The target was a DUF2218 domain-containing protein from Microbacteriaceae.

Target sequence: MLALTATVRPTDSSLPLVLLRERLHRFEHVPVAPNRTMVLIQGVGRVLVRDEVTTLRLDAVARYEDMLDTIRAVITKEVAGSVLPESRDGLTLTWERPHTVPVELR

Starting antibody Fv, with heavy (HC) and light (LC) chains each numbered sequentially: VH: QVQLQQSGTELVMPGASVKMSCKASGYTFTNFEMHWVKQRPGQGLEWIGSIQPYNGHTSHNEKFKGKATLTVDESSSTAYMQLSSLTSEDSAVYFCSRDDYADYVLKYWGQGTSVTVSS VL: DIVLTQSPAILSVSPGERVSFSCRASQNLYPFLHWYQQRTNESPRLIIKYALLTISGIPSRFSGSGSGTDFTLSINSVESEDIADYYCQQQRGGQITFGGGTKLELK

Here is the predicted structure of the unmutated complex.
Amino acid sequence: MLALTATVRPTDSSLPLVLLRERLHRFEHVPVAPNRTMVLIQGVGRVLVRDEVTTLRLDAVARYEDMLDTIRAVITKEVAGSVLPESRDGLTLTWERPHTVPVELR
Amino acid sequence: QVQLQQSGTELVMPGASVKMSCKASGYTFTNFEMHWVKQRPGQGLEWIGSIQPYNGHTSHNEKFKGKATLTVDESSSTAYMQLSSLTSEDSAVYFCSRDDYADYVLKYWGQGTSVTVSS
Amino acid sequence: DIVLTQSPAILSVSPGERVSFSCRASQNLYPFLHWYQQRTNESPRLIIKYALLTISGIPSRFSGSGSGTDFTLSINSVESEDIADYYCQQQRGGQITFGGGTKLELK
Repeated sequence: MLALTATVRPTDSSLPLVLLRERLHRFEHVPVAPNRTMVLIQGVGRVLVRDEVTTLRLDAVARYEDMLDTIRAVITKEVAGSVLPESRDGLTLTWERPHTVPVELR
Repeated sequence: QVQLQQSGTELVMPGASVKMSCKASGYTFTNFEMHWVKQRPGQGLEWIGSIQPYNGHTSHNEKFKGKATLTVDESSSTAYMQLSSLTSEDSAVYFCSRDDYADYVLKYWGQGTSVTVSS
Repeated sequence: DIVLTQSPAILSVSPGERVSFSCRASQNLYPFLHWYQQRTNESPRLIIKYALLTISGIPSRFSGSGSGTDFTLSINSVESEDIADYYCQQQRGGQITFGGGTKLELK
């Protein structure tokens, strides 16, 4: 398993973060714990969405690097789609390689 | 439309070997693992192992190490399983199944190959 | 090794009744448990994935639930076409294990 972690933070109001949660739930998903949802990117991999109120943390896993790149592209698109045109309310998206994969994804 | 077409029924002698095939179509063969599952008459399902067609790497249920050899031919999109040193315990239907790439969810199944080891 | 225990071995029900199949795991597997249906002389068919998720083409009367180590497959109104064996399946560390199965039959 290969893994990446995204941290998504609002720049101003939390509205874009609410919209992002809604957009991610358009994928197949299962609840795994309070404030934790496993989102399935069919044929690609899976993403644990950790809702930390003012931040979303997204832990992605895939079998191959090109599938992990696909998850990165999907999440980048969903983050961009959560920002309304002409609004100053936005999201920041940062990526990192984690040391360990969350147990909910293993 | 993903399809897995398995080879036909095998009647074999004890102590012999048999090699069965699973021809895949409707998807990129190298992108998904192929799994093999045993079912004796009137019994449940038993996982034998899997193979990654891209690199030929295999994983086996410990029970089947030394019994089952898994291979692929990328040019024909075909997976193979060879069973060696056959006994009556090896008489079963053998299925190939493709995973869902994201995980070991066995979404697509072949029709099964029946093996009968005669006494 | 992870052990999956399915109970009972046989369920006998009348058409239209609700039925539930039990699969208990020796350790927490949620949500990595999947359910298969196998009719006589057929290949297994995936019916529920990740404990809860339905599969396209599977009748809506099928549902899955579970938490921790306890998993349930339910049919809310059994039809004659549902007569089959049902298996749960787990995946941990690249190993696949099936439960022993539960046979559904009509009274």

All structures and binding effects described here were computed rather than measured.

## Variant 1: HC 99 and 100, LC 53

For this binder, HC D99→H, HC D100→S and LC L53→I together were predicted to hinder binding severely. In the parent sequence, HC D99 in CDR-H3 formed a salt bridge with target R63, while HC D100 only grazed target Q42 and G43. LC L53 in CDR-L2 lay against target E28, V30 and L40. The variant could not be placed reliably on the target. Losing the carboxylate opposite R63 was a plausible cause, though the three replacements could not be separated.

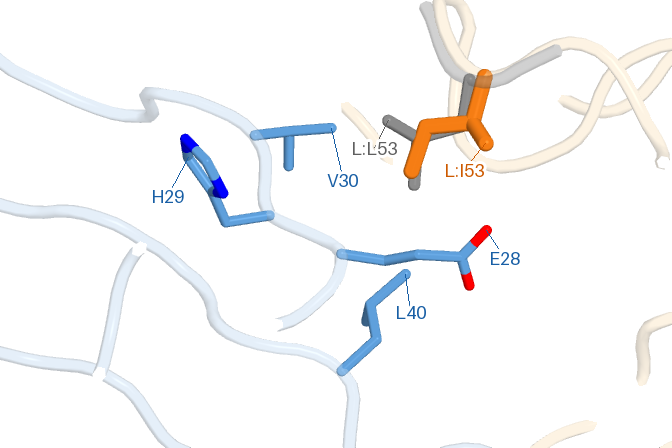
LC L53→I near target E28, H29, V30 and L40, with the old side chain in gray, the new one in orange and target residues in blue. Only one of the repeated predictions is pictured each time, with dashes for its possible hydrogen bonds; the discussion ignores those that don't recur across predictions.

## Variant 2: HC 99, LC 53

With HC D99→Y and LC L53→V, predicted binding came out much weaker than for the parent sequence. Again no dependable pose emerged. Tyrosine could not reproduce the charge pairing with target R63, and the shorter, β-branched valine may have fitted less well against target V30 and L40.

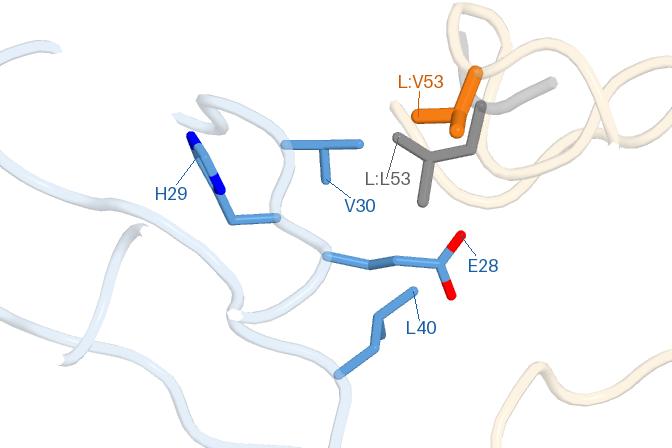
LC L53→V, laid onto the parent's pose, near target E28, H29, V30 and L40.

## Variant 3: HC 103 and 104, LC 53

The combination of HC D103→G, HC Y104→I and LC L53→Q was modelled as strongly affinity-reducing. HC D103 had formed a salt bridge with target R46, whereas HC Y104 had only brushed target R63. The new complex was too uncertain to read. Glycine removed the charge and may have loosened CDR-H3, while glutamine put a polar amide on a largely nonpolar patch.

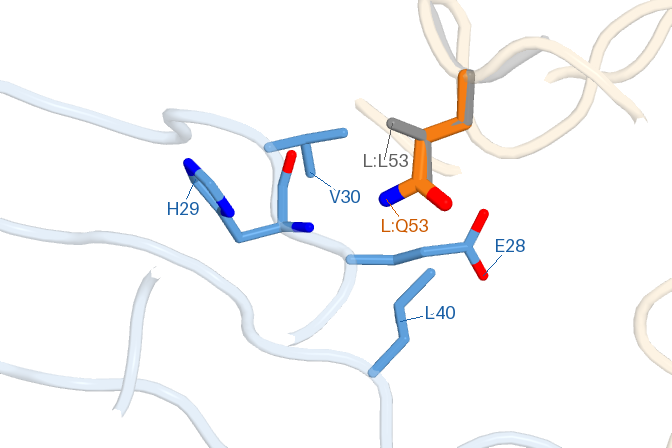
LC L53→Q, superposed on the parent's pose, beside target E28, H29, V30 and L40.

## Variant 4: HC 101, LC 92

HC Y101→L with LC R92→Q took predicted binding down relative to the parent sequence. The tyrosine had rested on target G43, V44 and M67, with a backbone hydrogen bond to target R63. Leucine still touched G43, R63 and M67 but lacked that bond. In CDR-L3, LC Q92 lost the arginine's hydrogen bond to the backbone of target R106.

Nearby, HC A102 and D103 lost their polar links to target R46, and LC Y30 lost its bond to the backbone of target P31. New packing by HC Y104 on target R46 and by LC Y30 on target V103 and E104 apparently did not compensate.

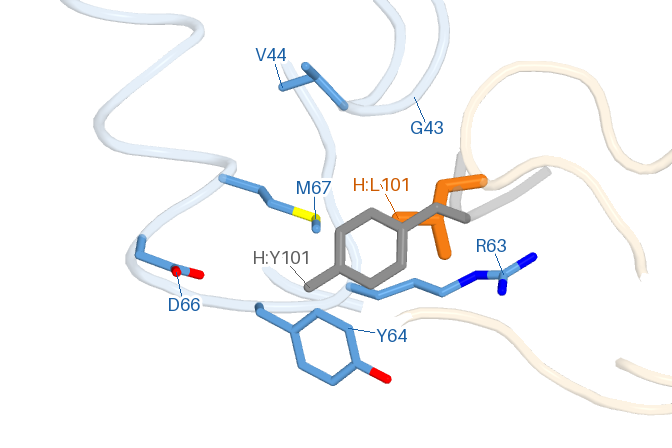
HC Y101→L among target G43, V44, R63 and M67.

## Variant 5: HC 102, LC 50

The computed effect of HC A102→V and LC Y50→H on binding was highly unfavorable. HC A102 had sat against target G45, its backbone hydrogen-bonded to target R46, and LC Y50 had covered target M38 and L40. No convincing complex was obtained. Valine may have crowded the close approach to the target strand, or the more polar histidine may have covered the hydrophobic patch poorly.

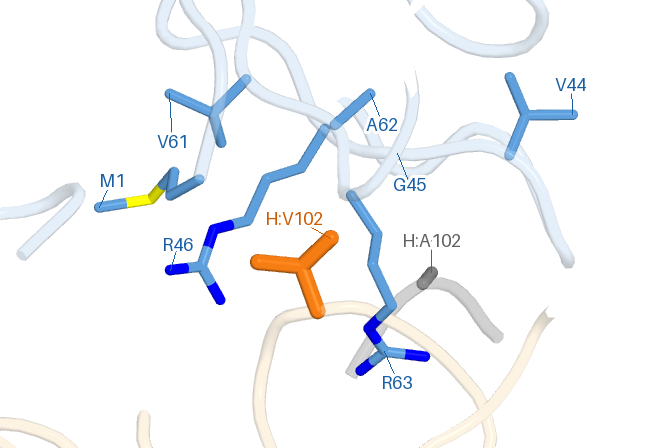
HC A102→V beside target V44, G45, R46 and V61.

## Variant 6: HC 101, LC 32

When HC Y101→H and LC F32→N were introduced, the prediction was a large improvement in binding. Histidine kept the packing on target G43, V44 and M67, and hydrogen-bonded to the backbone of G43 in place of R63. In CDR-L1, LC F32 had lain against target M38, R46 and the C-terminal E104 to R106. Asparagine traded that packing for a hydrogen bond to the E104 backbone, and LC Y50 now reached target R46.

Both new side chains thus engaged the target's main chain, which may have explained the gain, though neither was tested alone. This variant became the parent sequence.

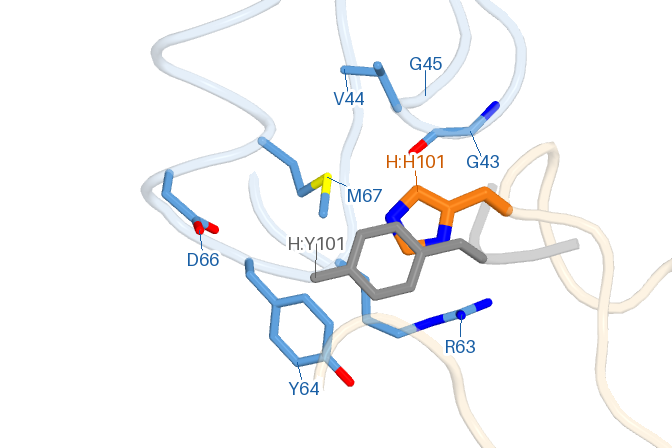
HC Y101→H next to target G43, V44, R63 and M67.

## Variant 7: HC 33, LC 30

HC E33→W and LC Y30→M were predicted to hinder binding greatly. HC E33 in CDR-H1 had packed on target R63 and formed a salt bridge with it. LC Y30 had leaned on target V32 and hydrogen-bonded to the backbone of target P31. The variant found no well-defined pose, perhaps because tryptophan offered bulk without charge and methionine lacked the tyrosine's ring and hydroxyl.

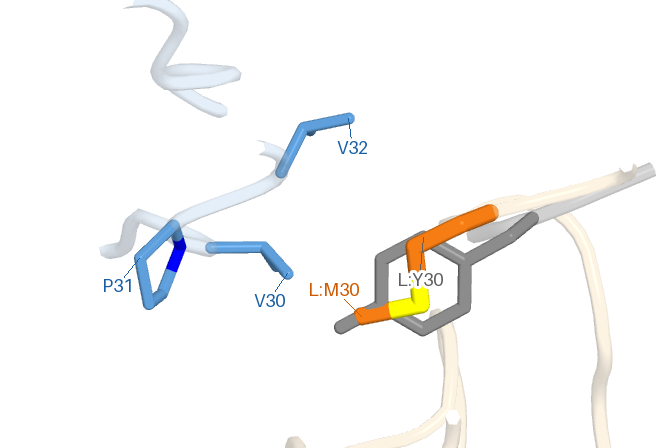
LC Y30→M near target V30, P31 and V32.

## Variant 8: HC 99, LC 50

With HC D99→W and LC Y50→E, modelled binding fell far below that of the parent sequence. The position of the antibody was again unresolved. Tryptophan removed the acid facing target R63, and glutamate replaced a ring that had spanned target M38, L40 and R46. Although R46 offered a possible charge partner, burying a carboxylate against methionine and leucine would probably be costly.

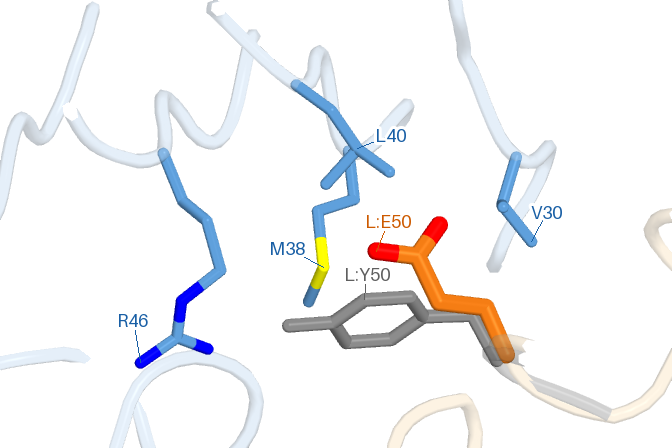
LC Y50→E, overlaid on the parent's pose, with target V30, M38, L40 and R46.

## Variant 9: HC 101 and 102, LC 53

Together, HC H101→F, HC A102→S and LC L53→T were computed to reduce affinity sharply. Phenylalanine packed on target R63, giving up the histidine's hydrogen bond and its seat on target G43, V44 and M67. HC S102 touched target Q42 and G45 and bonded to the G43 backbone, but the backbone bond to target R46 disappeared.

LC T53 scarcely reached target E28 and V30. LC L52 also left V30, while LC Y50 moved onto it from R46. Both loops seemed to have slipped, leaving no single replacement to blame.

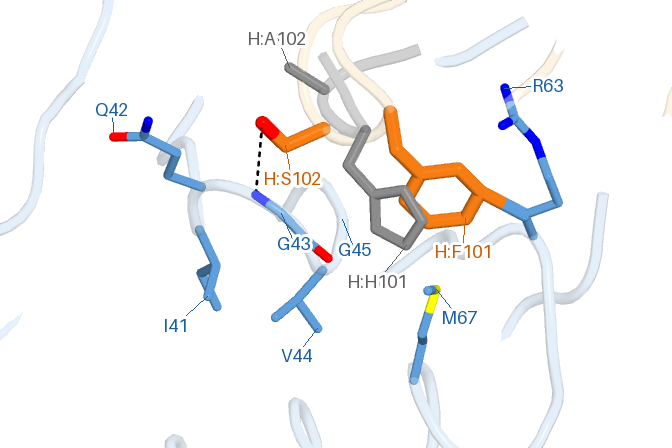
HC H101→F and HC A102→S near target Q42, G43, G45 and R63.

## Variant 10: HC 101, LC 31

Pairing HC H101→F with LC P31→R lowered predicted binding. Here phenylalanine packed broadly on target G43, V44, R63, Y64 and M67, though without the histidine's hydrogen bond. LC R31 kept the proline's contacts with target V30 and V32, lost target M38 and bonded to the backbone of target P31.

Its neighbor LC Y30 lost its own hold on target P31 and V32, shifting to target V103 and E104, and LC Y50 left target R46. The rigid proline may have been holding CDR-L1 in register.

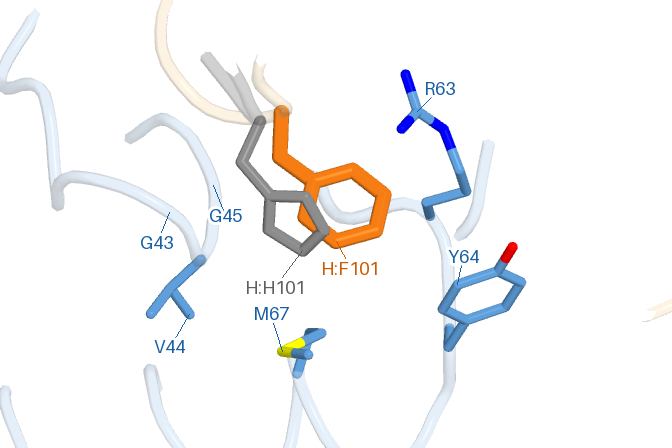
HC H101→F against target G43, V44, R63, Y64 and M67.

## Variant 11: HC 54 and 104, LC 92

The predicted effect of HC Y54→R, HC Y104→R and LC R92→Q was favorable. In CDR-H2, HC R54 preserved the tyrosine's packing on target Y64 and added a salt bridge to target D66, while HC Q52 gained contact with target R63. HC R104 made no persistent contact, where the tyrosine had only skimmed R63. LC Q92, like the arginine in this parent, was marginal to target V103 and R106.

Arginine at HC 54 was the likeliest contributor, since its long side chain could both pack and pair with an acid, but it was not isolated. All three replacements were carried forward.

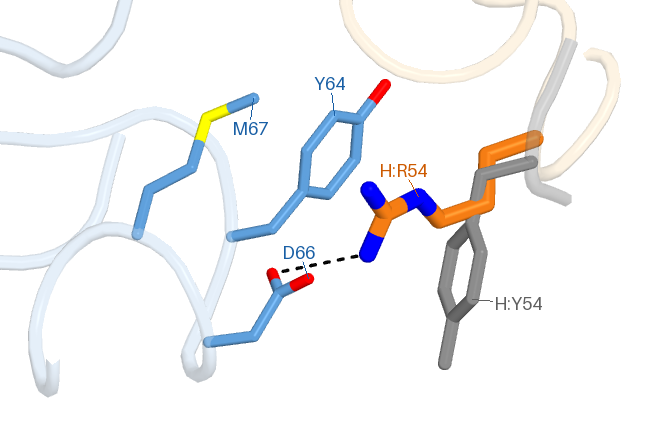
HC Y54→R with target Y64, D66 and M67.

## Variant 12: HC 54, LC 53

On introducing HC R54→V and LC L53→S, the computed verdict was a major impairment of binding. Valine still touched target Y64 but could not pair with target D66. Serine made only glancing contact with target E28, H29 and V30, where leucine had packed on E28 and V30. HC N31 also lost target M67. New contacts from HC A102 to target V61 and from LC Y50 to V30 seemed insufficient to offset these losses.

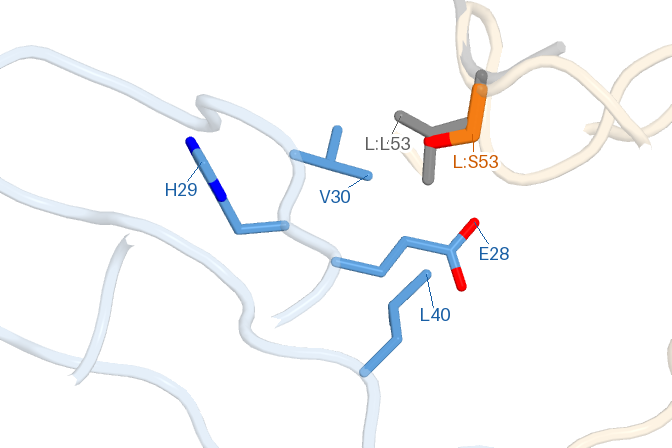
LC L53→S facing target E28, H29, V30 and L40.

## Variant 13: LC 30 and 31

LC Y30→E and LC P31→T were expected to hinder binding. Glutamate lost the tyrosine's contacts with target P31 and V32 and sat near target E104, where the like charges probably repelled. Threonine largely surrendered the proline's packing on target V30, V32 and M38. LC N32 lost its bond to the E104 backbone as well. A new main-chain hydrogen bond between HC D100 and target G43 apparently could not make up for the loosened CDR-L1.

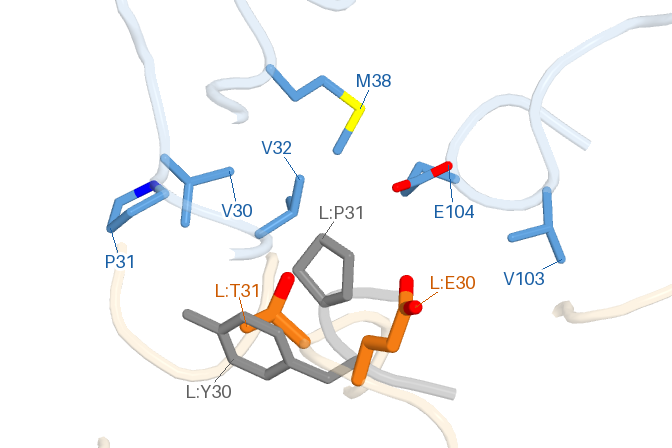
LC Y30→E and LC P31→T near target V30, P31, V32, M38 and E104.

## Variant 14: HC 31 and 101

With HC N31→D and HC H101→F, predicted binding came out stronger than for the parent sequence. In this parent, the histidine lay on target L40 and Q42 while still bonding to the G43 backbone. Phenylalanine settled elsewhere, against target M1, G45, R46, V61, A62 and R63, with a backbone hydrogen bond to R46. HC A102 moved from target A62 to G45, and HC D103 left R46 to hydrogen-bond with target Q42, close to the like-charged target E28.

HC D31 kept the contact with target M67 but brought its charge near target D66, so its contacts did not explain the gain. The ring's new seat was a more plausible cause. Since phenylalanine had also appeared in two losing variants, any benefit seemed to depend on context. Both replacements were kept.

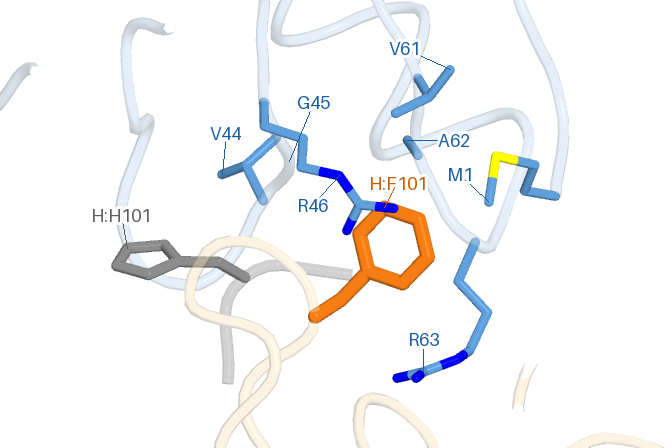
HC H101→F among target M1, G45, R46, V61, A62 and R63.

## Variant 15: LC 50 and 52

LC Y50→F with LC L52→F was modelled as affinity-reducing. LC F50 retained the packing on target V30, M38 and L40, and LC F52 added target P31 to the leucine's contact with V30. HC F101 lost target G45, but HC D100 gained a bond to the target G43 backbone, and the like-charge approaches of HC D31 and D103 disappeared. These contacts did not readily account for the decline.

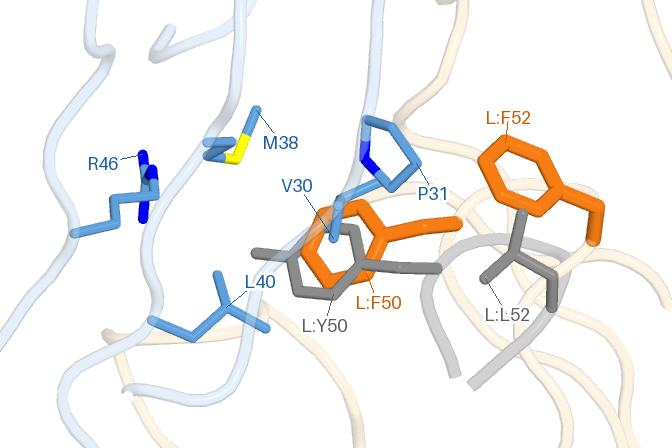
LC Y50→F and LC L52→F over target V30, P31, M38 and L40.

## The resulting design

Variant 14 was the best overall, with a confidently modelled interface and far better predicted binding than the start. It carried HC N31→D, Y54→R, Y101→F and Y104→R, with LC F32→N and R92→Q.

Final sequence: VH: QVQLQQSGTELVMPGASVKMSCKASGYTFTDFEMHWVKQRPGQGLEWIGSIQPRNGHTSHNEKFKGKATLTVDESSSTAYMQLSSLTSEDSAVYFCSRDDFADRVLKYWGQGTSVTVSS VL: DIVLTQSPAILSVSPGERVSFSCRASQNLYPNLHWYQQRTNESPRLIIKYALLTISGIPSRFSGSGSGTDFTLSINSVESEDIADYYCQQQQGGQITFGGGTKLELK

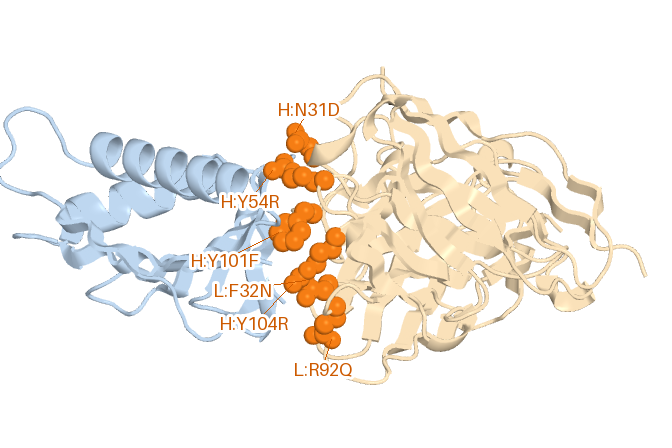
The final complex, with the target in pale blue, the binder in pale orange and side chains that differ from the start as orange spheres.

## What the target wanted

Because replacements always came in groups, these preferences remained inferences. Around the target's R63 loop, the predictions favored acids at HC 33 and 99 to pair with R63, and arginine at HC 54 to lie on target Y64 and reach target D66. They favored a ring at HC 101, histidine or phenylalanine depending on its surroundings, followed by a small alanine at HC 102 near target G45.

On the light chain, they favored LC Y30, P31, Y50, L52 and L53 over the hydrophobic surface of target V30, V32, M38 and L40, with LC K49 paired to target E28. The target's C-terminal backbone offered hydrogen bonds, taken up for a time by the small, polar LC N32 and in the final model by HC R104 and LC G93.

The predictions disfavored removing the acids facing target R63, placing an acid at LC 30 near target E104, and making LC 50 more polar. Every variant that replaced LC L53 fared much worse, even with isoleucine, and extra aromatic bulk in CDR-L2 brought no predicted advantage.